The target is an HTH cro/C1-type domain-containing protein, and the binder is a nanobody whose residues are numbered straight along the chain.

Target sequence: MSVLKNRLKEHRSARNLTQADLAVMAQVSRKTINTIENEVFIPSTLLALSLARVLDVKVEDLFYLEET

Starting binder sequence: QVQLVESGGGLVQPGGSLRLSCAASGSISGFLIMGWYRQAPGEQRESVASMLGDVPRLYADSVKGRFTISRDNAKNTVALQMNSLKPEDTAVYYCHALRRVGLSYERYWGQGTQVTVSS

The two are predicted to dock like this:
Amino acid sequence: MSVLKNRLKEHRSARNLTQADLAVMAQVSRKTINTIENEVFIPSTLLALSLARVLDVKVEDLFYLEET
Amino acid sequence: QVQLVESGGGLVQPGGSLRLSCAASGSISGFLIMGWYRQAPGEQRESVASMLGDVPRLYADSVKGRFTISRDNAKNTVALQMNSLKPEDTAVYYCHALRRVGLSYERYWGQGTQVTVSS
């Protein structure tokens, strides 16, 4: 069974962006960013690609699978 | 260096209105994000309203329908129209801006302006 993990907080923080700033750029709520970072919400493919684009990284740099 | 200066704060009765303005010493057309944060005593600073370029993008749930953010590049200002004010809106309001620098962002804050909503 695979679990989705992310490095979103790391990439966001490296760019001096708050959750609110990233939410503005990605056109979502701040809560959405927070719940993704805390692994409460699994983003859609569209949202995951949008976040990668906003942060100028590959989607695989942000999201990866971990086996349980 | 860019400086942000807020104005328009004050004391107002519940249900009243205020209009905050933020003047920049440099051109605001170069900022990717501009907006407003607020901080009540003993609380963390929270985002109130933000623009991406010239487009309003985010309002806190507690202010939706009551506050309107706008930008005037000719006057080099960002404004926050605050209607139907509640005591819970009492806070110091800060103008906020982000400019892209390389692969990161520079963040600018104003000094803050006090808004007090009380009978």

Every structure and every change in binding described here was computed, not measured at the bench.

The first variant carried L58→N, in the second of the nanobody's three binding loops (CDR2), with the starting design as the current lead. The binder bearing L58→N was predicted to engage the target about as tightly as the lead did. L58 had rested against the target's V24. N58 kept that contact and added a hydrogen bond from its side chain to the backbone of the target's V28. Nearby, the binder's S50 came into contact with V24 while its L52 let go of it. The new polar contact was probably offset by the loss of greasy surface. The lead stayed as it was.

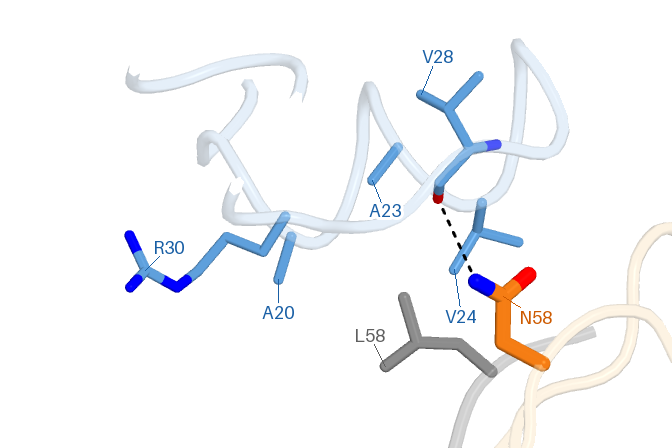
Close-up of L58→N, with the old side chain in gray, the new one in orange and the target's residues, including V24 and V28, in blue. Here and below, any dashes link polar atoms that lie close in one sampled model; some don't hold up in repeat predictions, and the text doesn't count them.

The same position was then given a long, charged side chain, L58→R. This edit was predicted to be roughly binding-neutral. Where L58 had lain against the target's V24, R58 made only glancing contact with it, and no new partner appeared. Since so much contact could go at so little predicted cost, the leucine was probably contributing modestly here. L58 was kept.

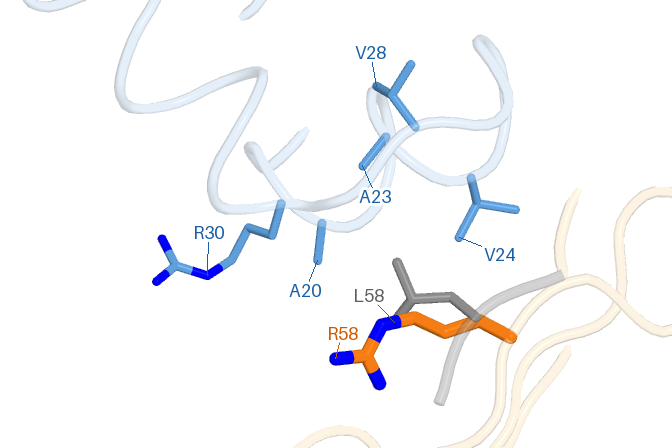
Close-up of L58→R beside the target's A20, V24 and V28.

Next came I33→H, in the first binding loop (CDR1). It would seem that I33→H left affinity for the target far lower, by prediction. I33 had been in contact with three helical residues of the target, D21, V24 and M25, two of them hydrophobic. The model could not place H33 with any confidence, so its contacts cannot be described. A likely reason for the drop is that a polar ring is a poor substitute for a greasy side chain against V24 and M25. The lead kept I33.

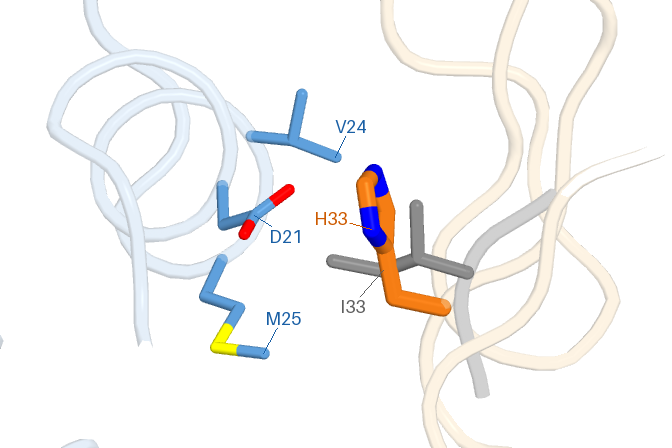
Close-up of I33→H beside the target's D21, V24 and M25.

Three edits in the third binding loop (CDR3) were then made together: R100→K, S104→L and R107→Y. In this variant, the binder's hold on the target was predicted to be weaker. R100 had only brushed the target's D56, and K100 had no steady contact. S104 had hydrogen-bonded to the backbone of the target's R15; L104 still lay against R15 but lost that bond. R107 had paired its positive charge with the negative charge of D21 and hydrogen-bonded to the backbone of N16. Y107 instead formed hydrogen bonds with T18 and D21 and lay against both, while the binder's H96 also bonded to D21. Losing the charge pair may have outweighed these gains, but the three edits cannot be separated. None was carried forward.

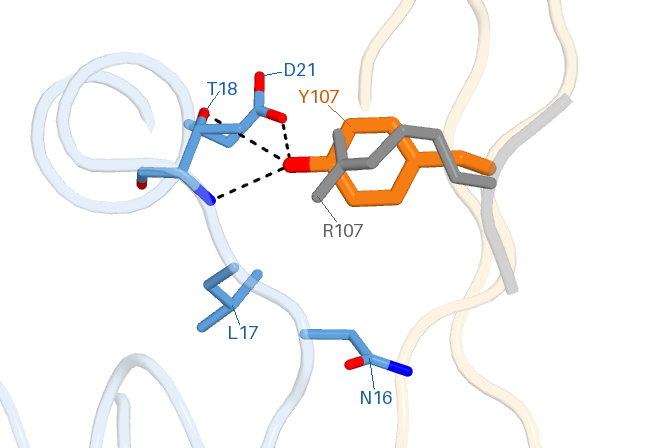
Close-up of R107→Y beside the target's N16, T18 and D21.

The following variant returned to CDR2 with R57→T. With R57→T in the binder, the complex was predicted to be about as stable as before. R57 had lain against the target's V24 and Q27 and hydrogen-bonded to Q27. The shorter T57 kept both neighbors but not the bond. Again the binder's S50 gained contact with V24 as L52 lost it. The hydrogen bond to Q27, a polar residue in a loop, was probably worth little overall. The lead retained R57.

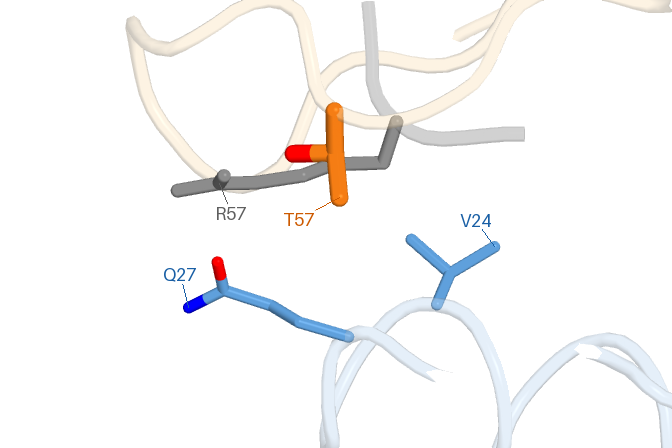
Close-up of R57→T beside the target's V24 and Q27.

L103→T changed a CDR3 residue near the edge of the contact area. The predicted binding call for L103→T against the target was essentially no change. L103 had only grazed the target's R15 and D56, and T103 grazed R15 alone. With so little contact at stake, swapping a greasy side chain for a small polar one had little to disturb. L103 remained in the lead.

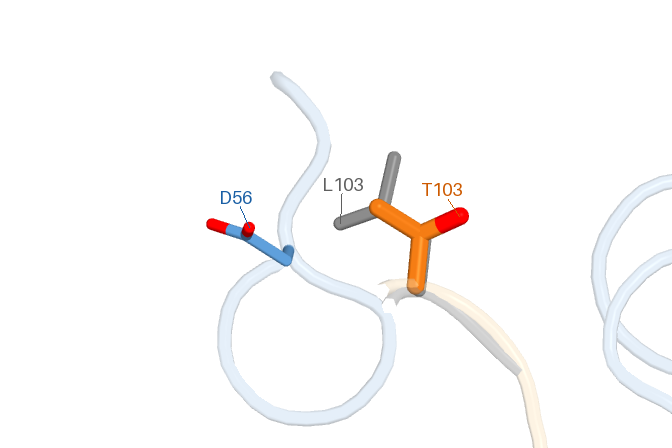
Close-up of L103→T beside the target's D56.

Position 33 in CDR1 was tried again, this time with a positive charge: I33→R. The binder bearing I33→R was predicted to engage the target less tightly than the current lead did. The isoleucine's contacts with the target's D21, V24 and M25 were once more replaced by a side chain the model could not place reliably. D21 might have offered arginine a partner of opposite charge, but no such pairing could be read from the model. The probable cost was setting a charged group among hydrophobic neighbors. I33 stayed.

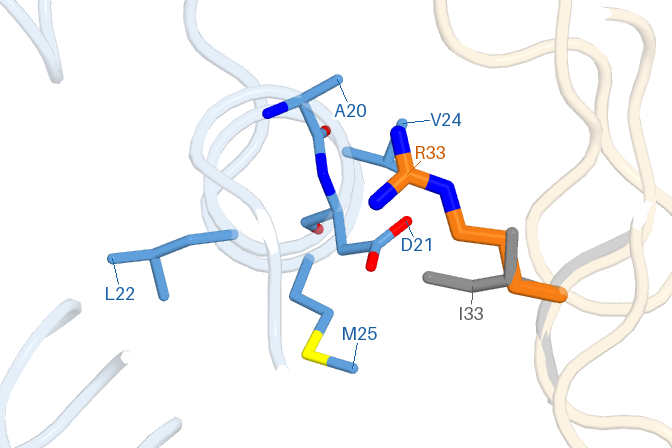
Close-up of I33→R, with the variant laid onto the earlier design's pose, near the target's D21, V24 and M25.

L103→P put a rigid residue at the CDR3 position where threonine had been tried. This edit was predicted to be close to neutral for binding. P103, like T103, touched the target's R15 only lightly and lost the faint contact with D56. The likely explanation is the same: the side chain at 103 had little hold on the target to begin with. The lead was unchanged.

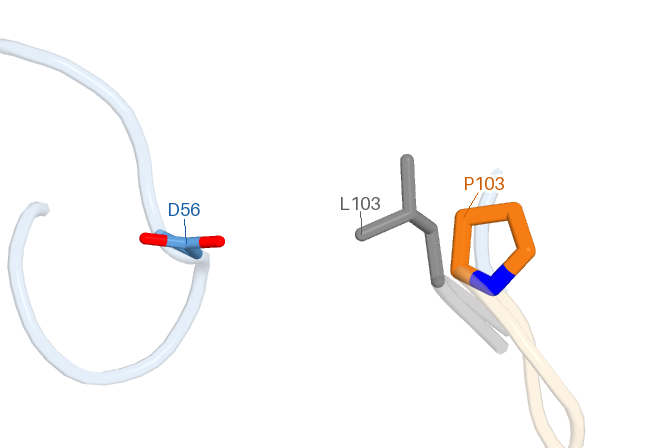
Close-up of L103→P beside the target's D56.

Another set of three joined R57→T in CDR2 to L103→K and Y105→W in CDR3. It would seem that this combination left affinity for the target lower, as predicted. Y105 had been well connected: its backbone hydrogen-bonded to the target's R15 and N16, and its side chain lay against R15, L17 and M25. None of the three new residues could be placed with confidence. R57→T had been nearly neutral alone, which turns suspicion toward the other two edits or the combination, though no variant isolated either. All three were dropped.

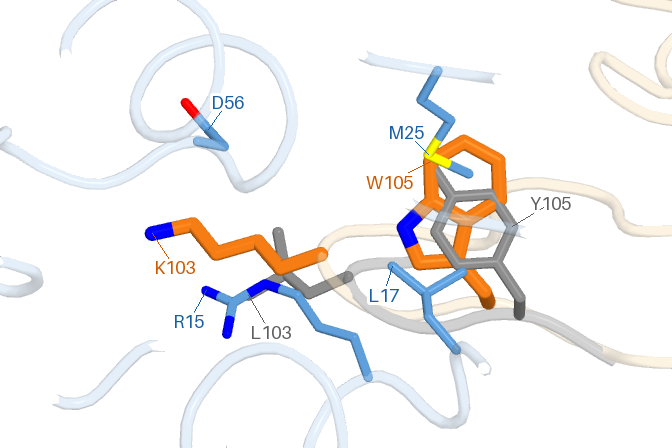
Close-up of Y105→W and L103→K beside the target's R15, L17, M25 and D56.

The next variant changed one residue in each loop: I33→V, L52→I and Y105→L. In this variant, the binder's hold on the target was predicted to be far weaker. The original residues had together covered the target's V24 and M25, with Y105 also reaching R15 and L17. The model gave no dependable position for any replacement. Valine and isoleucine are still hydrophobic, so greasiness alone did not preserve the interface; losing the aromatic ring at 105 may have mattered, but the blame cannot be divided. The lead kept its original residues.

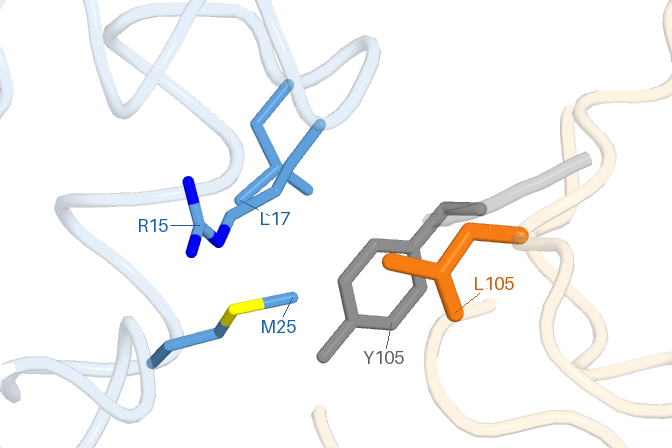
Close-up of Y105→L, with the variant laid onto the earlier design's pose, near the target's R15, L17 and M25.

S104→Y placed a large aromatic side chain in CDR3. With S104→Y in the binder, the complex was predicted to be about as stable as before. S104 had hydrogen-bonded to the backbone of the target's R15 and lain against that residue. Y104 kept the contact but not the bond. The ring's larger surface may have made up for the lost polar interaction. The serine was retained.

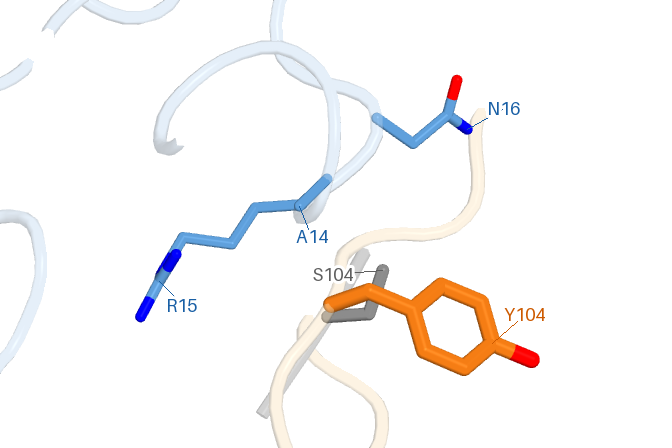
Close-up of S104→Y beside the target's A14, R15 and N16.

S104→F tested nearly the same shape without the hydroxyl group. The predicted binding call for S104→F against the target was again about level. F104 lay against the target's R15, and the serine's hydrogen bond to the R15 backbone was gone, just as with tyrosine. That the two rings fared alike suggests the tyrosine's hydroxyl had added little. S104 stayed in the lead.

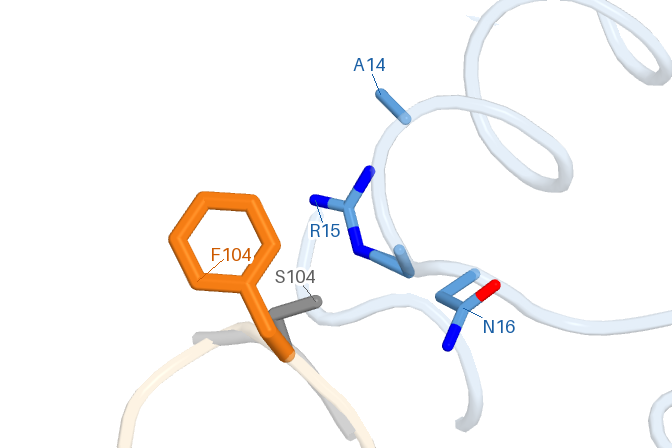
Close-up of S104→F beside the target's A14, R15 and N16.

Y105→H then changed the well-connected CDR3 tyrosine on its own. The binder bearing Y105→H was predicted to engage the target more tightly than the current lead did. H105 kept the backbone hydrogen bonds to the target's R15 and N16 and the contact with L17. It gave up the tyrosine's contacts with the side chains of R15 and M25, but its own side chain gained a hydrogen bond to the R15 backbone. That added polar contact probably repaid the lost surface. Y105→H was carried forward, making this variant the new lead.

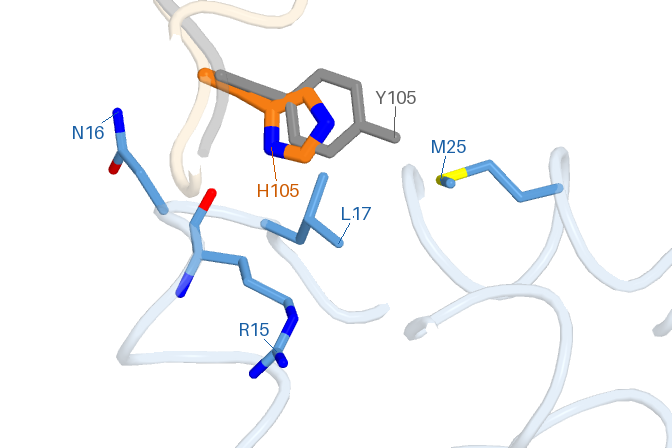
Close-up of Y105→H beside the target's R15, N16, L17 and M25.

Onto that lead went L52→V and R57→Y in CDR2, with R107→W in CDR3. This combination was predicted to be a large loss for binding. L52 had covered the target's V24 and M25, R57 had lain against V24 and Q27, and R107 had held its charge pair with D21 and its hydrogen bond to the N16 backbone. None of the replacements could be placed confidently. Tryptophan carries no positive charge to pair with D21, which is one plausible cause among three edits made at once. The lead kept L52, R57 and R107.

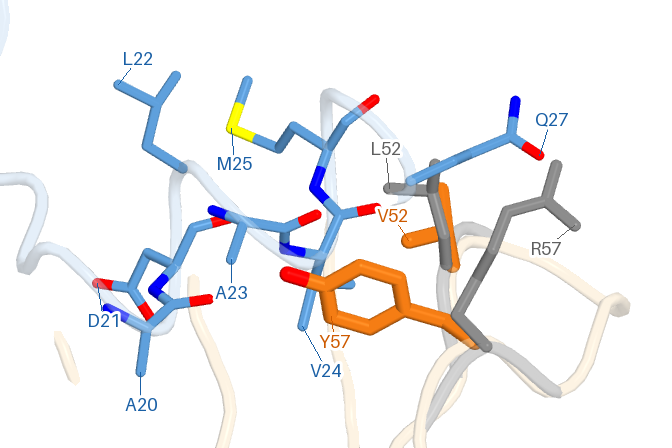
Close-up of R57→Y and L52→V, with the variant laid onto the earlier design's pose, near the target's V24, M25 and Q27.

Three further edits were made together: S50→A in CDR2, with H96→Y and L103→Y in CDR3. It would seem that this set left affinity for the target higher, by prediction. A50 settled against the target's V24, which S50 had scarcely met, and Y96 hydrogen-bonded to D21, which H96 had only grazed. Y103 still made slight contact, now with A14 and R15. Elsewhere, the binder's R57 gained a hydrogen bond to the M25 backbone and R107 one to N16, while S104 lost its contacts with R15. The new contacts at 50 and 96 are the likelier sources of the gain, but no variant separated them. All three edits joined Y105→H in the lead.

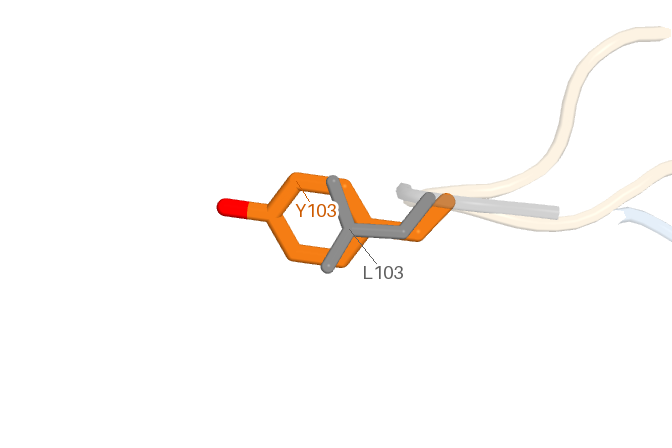
Close-up of L103→Y, with no target residue near enough to be drawn.

H105→F replaced the histidine in CDR3 with a ring that cannot hydrogen-bond through its side chain. In this variant, the binder's hold on the target was predicted to be much weaker. F105 kept the backbone bonds to the target's R15 and N16 and touched R15, L17 and M25, as the original tyrosine had. S104 also regained its contacts with R15. What disappeared was the histidine's side-chain bond to the R15 backbone, along with R57's bond to the M25 backbone. Those polar losses probably mattered, though the contacts do not fully explain so large a drop. H105 was kept.

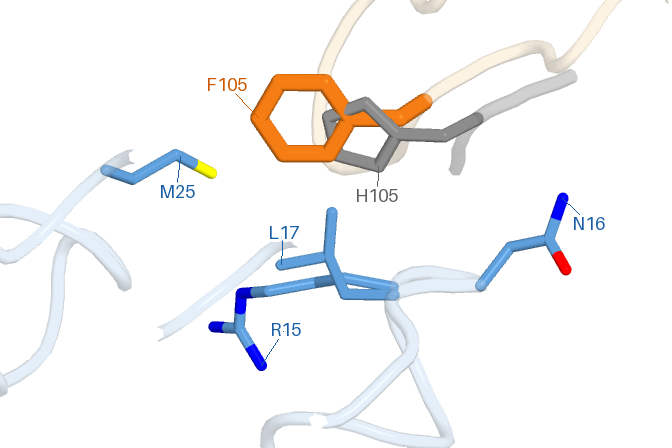
Close-up of H105→F beside the target's R15, N16, L17 and M25.

The overall best design was therefore the lead carrying Y105→H, S50→A, H96→Y and L103→Y. It was predicted to bind far more strongly than the starting design, with moderate confidence in its modelled interface.

Final binder sequence: QVQLVESGGGLVQPGGSLRLSCAASGSISGFLIMGWYRQAPGEQRESVAAMLGDVPRLYADSVKGRFTISRDNAKNTVALQMNSLKPEDTAVYYCYALRRVGYSHERYWGQGTQVTVSS

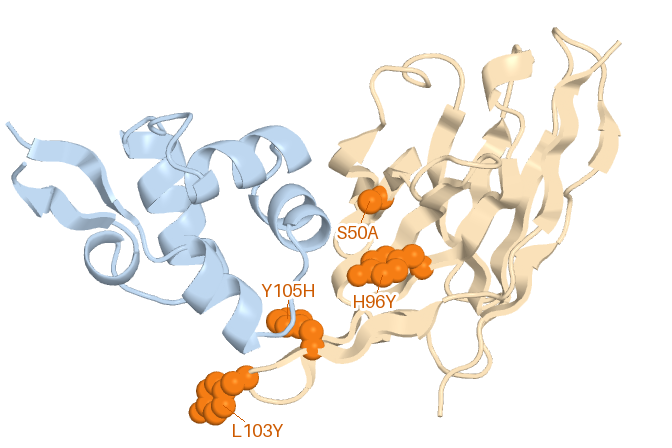
The whole final complex, with the target in pale blue, the binder in pale orange and the side chains that differ from the start shown as orange spheres.

Taken together, the predictions favored a binder that meets the target's V24 and M25 with hydrophobic side chains and its more polar surface, from R15 to D21, with hydrogen bonds and positive charge. Position 33 wanted a greasy residue: histidine and arginine both lost there, and valine was tried only within a losing group. Leucine at 52 is best kept for now, since isoleucine and valine appeared only in losing combinations. At 105, histidine was favored over tyrosine, and phenylalanine was strongly disfavored once the other improvements were in place. Arginine at 107 suits the acidic D21, and both groups that replaced it fared worse, though neither isolated its role. Alanine at 50 and tyrosine at 96 are promising, but their benefit was seen only together with tyrosine at 103. Single edits at 57, 58, 103 and 104 changed little, so those positions appear more forgiving. The changes to avoid are polar or charged side chains at 33, a ring without hydrogen-bonding ability at 105, and the loss of positive charge at 107, the last with less certainty.